The target is flagellin from Gammaproteobacteria.

Target sequence: MAMSIFTNASSMSAINSMNRANASQTVSAMRMTTGKRINSASDDAAGMQIASRLNSQVRGMNVAMRNISDTKSMLKTAEGAFVESDNILNRMKDLATQSANDTNAKGDRDALQKEFTQLGQELKSILDNTSYSGEKLFAAGGKLTGKLNFQTGAQKGEGLELDVSQEIGGLIESVTKEVVKDDAAAVGTIGKDLYDADKTANDTAAEVVTKKRAYDALVLVPTTTPAALATAKAEWETSVTDAKTAKEGLDDVLARNDYDAGVTNLTIGSAKTSMKAVEALEKAVATYGEMRSTLGASINRLDSSAANLSNMKDNTELAMSSIVDTDFAVEMTNSSRNQMLMQTSSMMLKQSNGMVNMIGSLLN

Starting binder sequence: NFDEVMAELEQLAAQFMAKRRELIRQMKADLDASDGSREEEDKIAEKYHVKMQALKAEFAPLFAQARSKFS

Here is the predicted structure of the unmutated complex.
Amino acid sequence: MAMSIFTNASSMSAINSMNRANASQTVSAMRMTTGKRINSASDDAAGMQIASRLNSQVRGMNVAMRNISDTKSMLKTAEGAFVESDNILNRMKDLATQSANDTNAKGDRDALQKEFTQLGQELKSILDNTSYSGEKLFAAGGKLTGKLNFQTGAQKGEGLELDVSQEIGGLIESVTKEVVKDDAAAVGTIGKDLYDADKTANDTAAEVVTKKRAYDALVLVPTTTPAALATAKAEWETSVTDAKTAKEGLDDVLARNDYDAGVTNLTIGSAKTSMKAVEALEKAVATYGEMRSTLGASINRLDSSAANLSNMKDNTELAMSSIVDTDFAVEMTNSSRNQMLMQTSSMMLKQSNGMVNMIGSLLN
Amino acid sequence: NFDEVMAELEQLAAQFMAKRRELIRQMKADLDASDGSREEEDKIAEKYHVKMQALKAEFAPLFAQARSKFS
């Protein structure tokens, strides 16, 4: 057993209070037993040492129960965040399902993509910002990304430990995982192909802007020949076609099985990417459901541990009360004396009333 | 008779305190021999709480019986 020096200071205060109460009762009992002084100093010392030891245990149990209560509140906050995330994931799945429908695709996928992206940002915001008592839960270095230990003030093997860090890490990865673009990798790898497709999409999109600006500038110049205007318009139209082709190429890369990204990094801009997103979202919903079950089981374990600590605390307090209770012998002796004195007084009152009644009879 | 009953009550009080003292000595020995774990010390605490309550239950009727001798 290792007790902290902080715990020892609290125990000494409790001992002093118990000593004063016990000494008062012991002195009263010794006075009443006349002629047989009981030397209680050595008996009280053993009792005081036991009371101090038990009081330290009670204080440690109180701290442990408080830590359990705080941890349970934290896990309930996390559970609430998962319920909210589950709602968002199901809405994102609805949007992806709608976007996968070819009959619904004519011009409406952009609107669905905007809402899908906003919901993904909201989902990521829940993971980044969910906090308990001013500390983040899921963000890097968050409370649930490491082991949770319930401190009793000393390092002993009796601490309660909860570790959901691997489960949380897996859940965060399924939501936020990014595929890293890698220009140095070989063609055919997802990192290289994503780099190339993204660069091509960005470069061709920038070229559309450049060609449109050039065309618009020529429209504003009154001396522009019809041939110059037609050439600029053709160049602009070619740039639009090139950007469309590049975007389709990017979507093809994003739909590949080896594009293993978390749901916030998926798109629903084509039927292919939408079908991939539906599958990923179904897996994410299942992962969140499993995590909610794990948190629920952990909360139940914490409740069981708290009930056990409460029972042990109650037993320890009863034992401590039994040790400091020197009043039983004094109380029984004093109660008996008072009852005998009341009996004597009652008999004297009866005797007095009998004399009054007798006098009254004689006067009649 | 008051004095005789009071002497008997005081003797019962002394007997109770002697048995209480022995229980406290035994409890301290058990706690000193324990591994210091919360579970083992809870078992010891419960064991001696039960024994102390049994001691009180043994003596309560003895006090009542002695008191009933007062006439």

All structures and outcomes here are computed predictions, and none has been confirmed by experiment.

Does swapping E to D at binder position 41 gain or lose predicted affinity for the target?

Prediction: Neither; affinity is about the same. In the second helix, E41 forms a salt bridge with target R53 and a hydrogen bond with target Q57. The shorter aspartate keeps both, which may explain the tie, although binder D32 loses its own salt bridge to R53. The starting design remains the parent sequence, the best so far and the one on which the next variant is built.

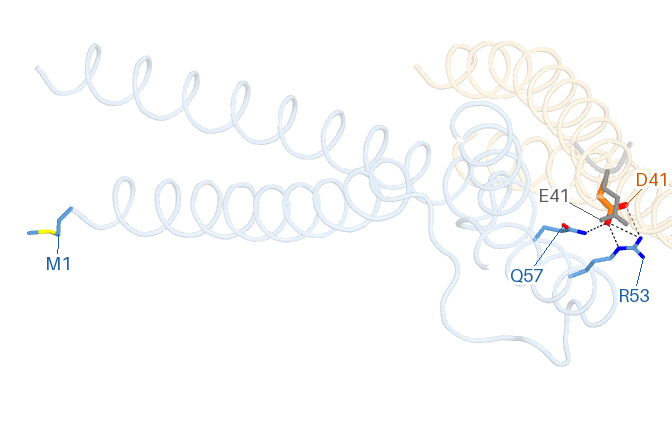
E to D at position 41 beside target R53 and Q57, with the old side chain gray, the new one orange and target residues blue. The close-ups each come from a single predicted structure, whose polar contacts are dashed; the text counts only contacts that most of the models share.

Compare the variant carrying L to P at position 31 with the parent sequence: which is predicted to bind more tightly?

Prediction: The parent sequence. L31, in the first helix, rests against target I50 and R53, and its backbone hydrogen-bonds to R53. Proline holds no steady contact, and the binder shifts: its I24 and M27 leave target A46 and I50, while new contacts form with target V324 and R59. Proline lacks a backbone amide hydrogen, so it probably disturbs the helix as well as removing leucine's nonpolar contact. The swap is dropped.

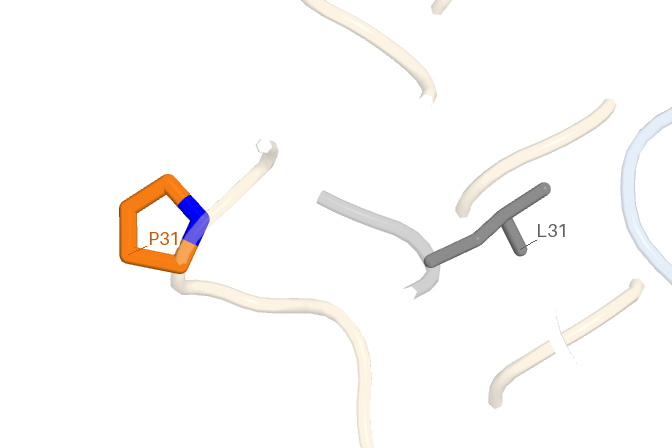
L to P at position 31, with the old binder superimposed on the new pose and no target residue near enough to draw.

Do L to Y at position 9, F to L at position 16 and L to I at position 31 together leave predicted binding unchanged?

Prediction: No, binding falls sharply. In the parent sequence, these first-helix residues all meet the target: L9 at S336, F16 at F328 and A329, and L31 at I50 and R53. The variant cannot be placed reliably, so its contacts are unknown. All three swaps alter side-chain shape and could spoil a close fit, but none can be singled out. None is kept.

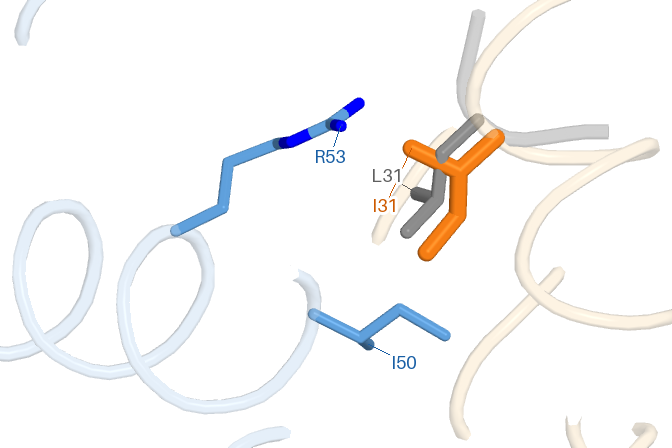
L to I at position 31, near target I50 and R53.

Is it correct to expect that a variant with F to T at position 2, D to Y at position 35 and F to Q at position 63 outperforms the parent sequence?

Prediction: Incorrect; it underperforms by a wide margin, with no dependable binding arrangement. Binder F2 lies against target M340 and L341, and binder F63 against target F328 and M332, while D35 in the binder's loop has no stable partner. Putting polar groups where two aromatic rings met nonpolar surface is a plausible cause, though the loop swap may contribute. The parent sequence stands.

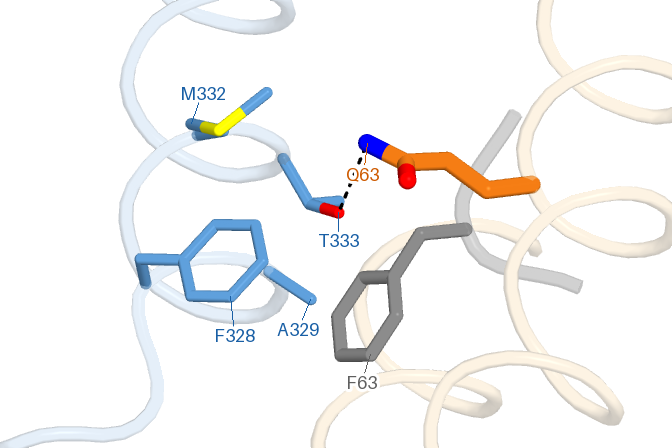
F to Q at position 63, with target F328, A329, M332 and T333.

After M to D at position 6, R to K at position 38 and A to M at position 60, does predicted binding go down?

Prediction: No, it stays roughly level. Binder position 6 trades its packing against target R337 and M340 for a salt bridge to R337, which binder E10 now pairs with too. K38 keeps arginine's contacts with target M61, L309 and M312 and its salt bridge to E158, and adds G153. M60 settles against target F328, which alanine only grazed. Gains and losses may cancel, or each may be small. The swaps are not carried forward.

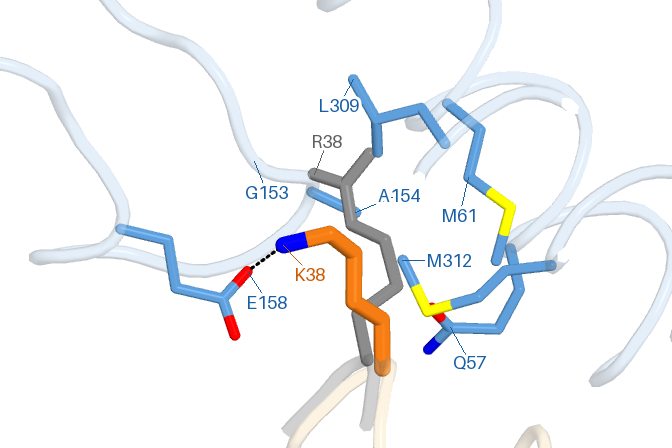
R to K at position 38, among target M61, G153, E158, L309 and M312.

Does the variant with L to F at position 9, D to Y at position 35 and S to Y at position 71 gain or lose predicted affinity?

Prediction: It loses a great deal, and the model finds no convincing placement for it. Of the original binder residues, L9 sits against target S336, D35 has no lasting contact, and the terminal S71 just brushes target Q343. A ring may fit poorly at position 9, but tyrosine at 35 has also appeared in another much weaker variant, so the cause is unresolved. All three swaps are discarded.

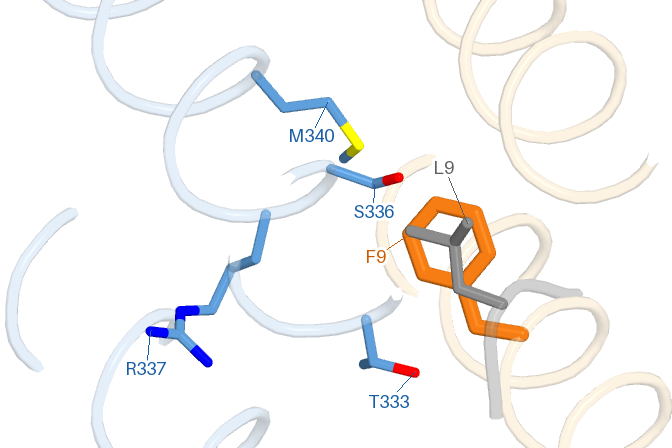
L to F at position 9, near target T333, S336, R337 and M340.

Which is expected to bind more tightly, the variant with S to A at position 34 or the parent sequence?

Prediction: Neither; they look equivalent. S34, in the binder's loop, only skims target R53, and alanine has no steady contact. Elsewhere, binder F63 picks up target A329. The serine hydroxyl seems to contribute little, and the parent sequence is retained.

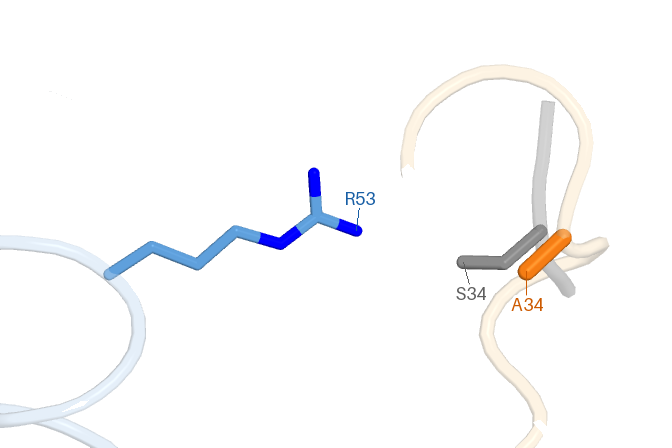
S to A at position 34, beside target R53.

Does Q to I at position 53 of the binder leave predicted binding unchanged?

Prediction: Yes, essentially unchanged. Binder Q53, in the second helix, hydrogen-bonds to target S322, which isoleucine's side chain cannot do, and I53 finds no regular partner. Binder R20 gains a salt bridge to target D44, while binder K28 loses touch with target Q49. The hydrogen bond appears dispensable, perhaps because binder H49 also bonds to S322 in the parent sequence. The swap is not adopted.

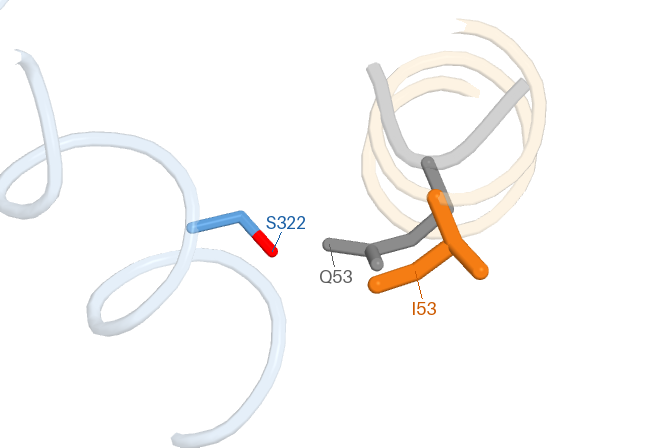
Q to I at position 53, beside target S322.

Is it correct to say that V to A at position 5, A to P at position 13 and R to L at position 67 together improve predicted binding?

Prediction: Incorrect; the variant underperforms. Binder A5 loses valine's contact with target M340. L67 only brushes target S335 and Q339, whereas arginine lay along S336, Q339 and M340 and hydrogen-bonded to Q339. P13 meets target M332, where alanine grazed A329 and T333, but it puts a proline inside the first helix. Binder F2 also moves from target M340 and L341 to Q343. Reduced cover of M340 and a strained helix are both possible causes. The parent sequence stays.

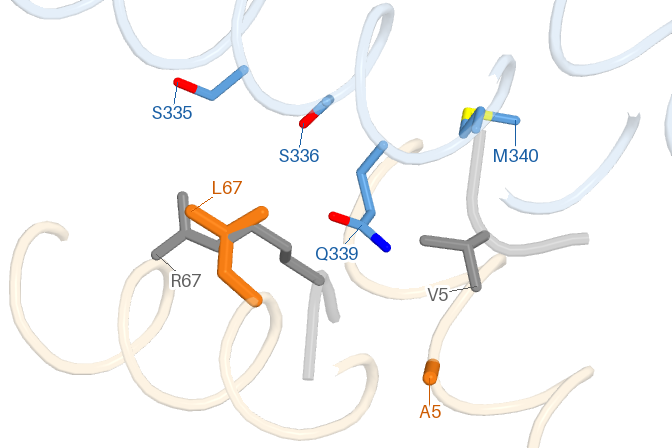
R to L at position 67 and V to A at position 5, with target S335, S336, Q339 and M340.

With L to A at position 9, F to M at position 16 and K to R at position 56, is binding expected to weaken?

Prediction: Yes, greatly, and no trustworthy complex emerges. In the parent sequence, binder L9 touches target S336, binder F16 and K56 both lean on target F328, and K56 forms a salt bridge with target D325. Arginine preserves the charge, so the smaller residue at 9 or the missing ring at 16 seems a likelier cause, though neither is tested alone. The variant is set aside.

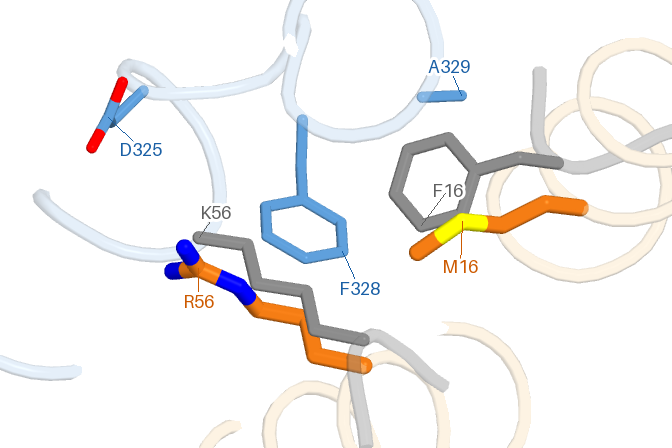
F to M at position 16 and K to R at position 56, with target D325, F328 and A329.

Do L to V at position 9, R to D at position 20 and M to N at position 52 raise or lower predicted affinity?

Prediction: They lower it. Binder V9 keeps target S336 and adds T333, and N52 touches target S322 as methionine did. Binder R20, however, hydrogen-bonds to the backbone of target I323, while the short, negative D20 merely skims S322. Binder R38 also loses target L309. The missing hydrogen bond is a reasonable suspect, but every variant altering L9 has fared worse too. These swaps are left behind.

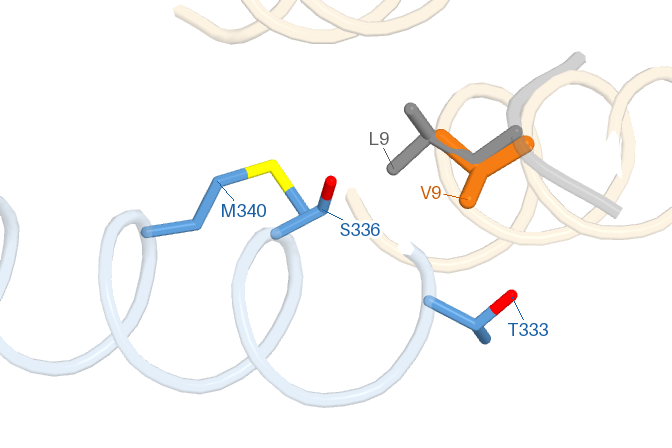
L to V at position 9, near target T333, S336 and M340.

Set the variant with E to Q at position 41 against the parent sequence: which has the tighter predicted binding?

Prediction: Neither; they are about even. Neutral glutamine gives up the salt bridge to target R53 and the hydrogen bond to target Q57, and simply rests against Q57. Binder M17 and K28 also lose contact with target A329 and Q49, respectively. Since E, D and Q perform alike here, the charge seems unnecessary. The parent sequence is unchanged.

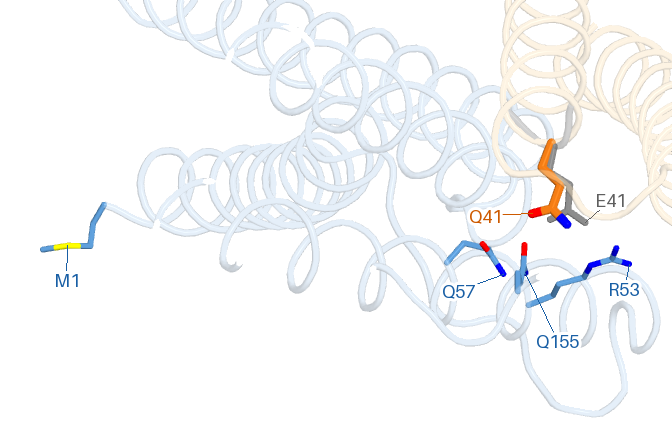
E to Q at position 41, near target R53, Q57 and Q155.

Does R to F at position 38 leave predicted binding where it was?

Prediction: No, binding goes up. Near the start of the second helix, phenylalanine gives up the salt bridge to target E158 but keeps M61, L309 and M312, and adds Q57, G60 and the loop residues T152, G153 and A154. Binder G36 gains a backbone hydrogen bond to Q57, and binder I24 and R20 reach target I323 and D44, respectively. A flat, nonpolar ring apparently fills this largely uncharged recess better than arginine. This variant becomes the parent sequence.

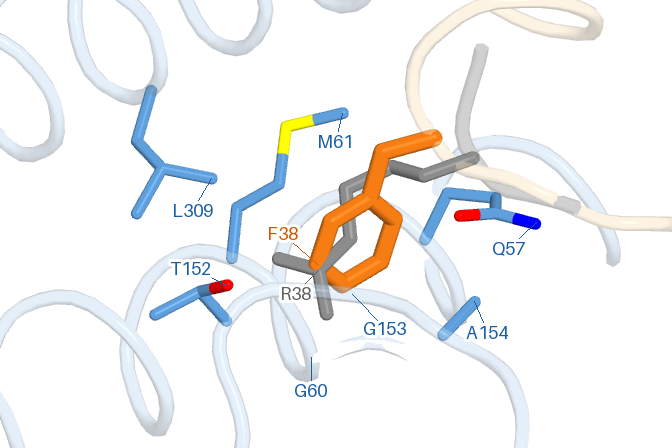
R to F at position 38, among target Q57, G60, M61, T152, G153, A154 and L309.

Is it correct to expect that adding M to Y at position 17, E to D at position 41 and D to T at position 42 beats the new parent sequence?

Prediction: Correct; the variant outperforms it. Binder Y17 keeps methionine's contact with target A329 and extends to target K36. T42 stays against target M312 and adds a hydrogen bond to target T316, while D41 preserves glutamate's bonds to target R53 and Q57. Binder R21 gains a salt bridge to target D43, although R20 loses its bridge to D44, and binder D32 and S34 lose their bonds to R53. The swap at 41 was neutral alone in the earlier parent, which points toward 17 or 42 without isolating either. All three are carried forward.

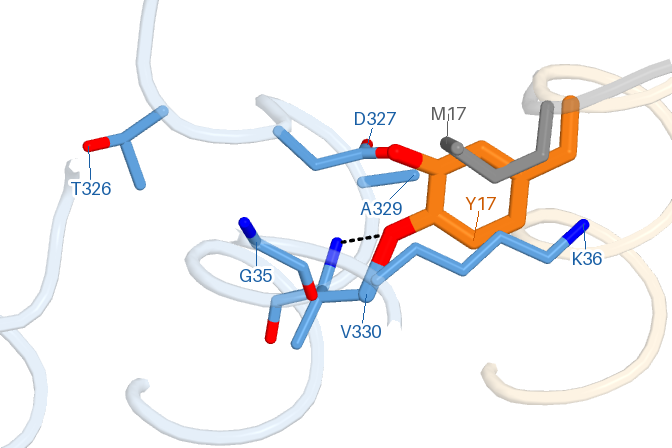
M to Y at position 17, near target K36, D327, A329 and V330.

The best design overall carries Y17, F38, D41 and T42, and is predicted to bind far better than the starting design, with a confidently modelled interface.

Final binder sequence: NFDEVMAELEQLAAQFYAKRRELIRQMKADLDASDGSFEEDTKIAEKYHVKMQALKAEFAPLFAQARSKFS

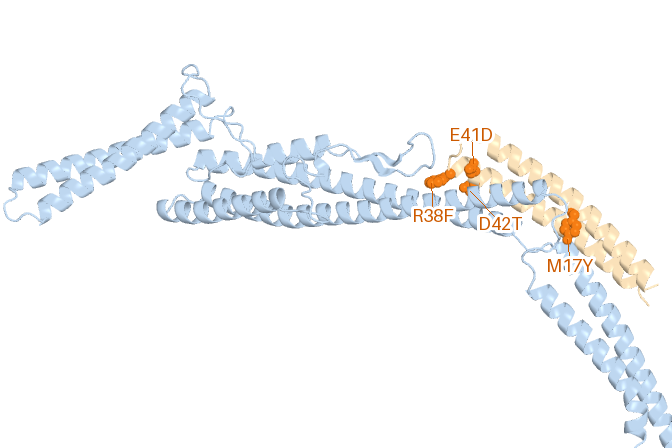
The whole final complex, with the target pale blue, the binder pale orange and side chains that differ from the start as orange spheres.

For this target, the predictions favor two intact helices that lay nonpolar side chains along the surface. The clearest preference is for an aromatic ring at binder position 38, in the recess around target M61, L309, M312 and the 152–154 loop. Tyrosine at 17 and a small hydroxyl-bearing side chain at 42 are favored as part of a group. Leucine at 31 suits target I50.

On evidence from combined swaps, the predictions also favor keeping binder F16 and F63 near target F328, A329 and M332, L9 at target S336, and F2 and V5 over target M340. The same caution applies to the long, positive R20, which reaches the backbone of target I323, and R67, which lies against target S336. Binder positions 34, 41 and 53 tolerate losing their polar contacts. The changes to avoid are proline within the first helix and, less certainly, smaller or polar replacements for the contacting phenylalanines, reshaping position 9, and tyrosine at 35.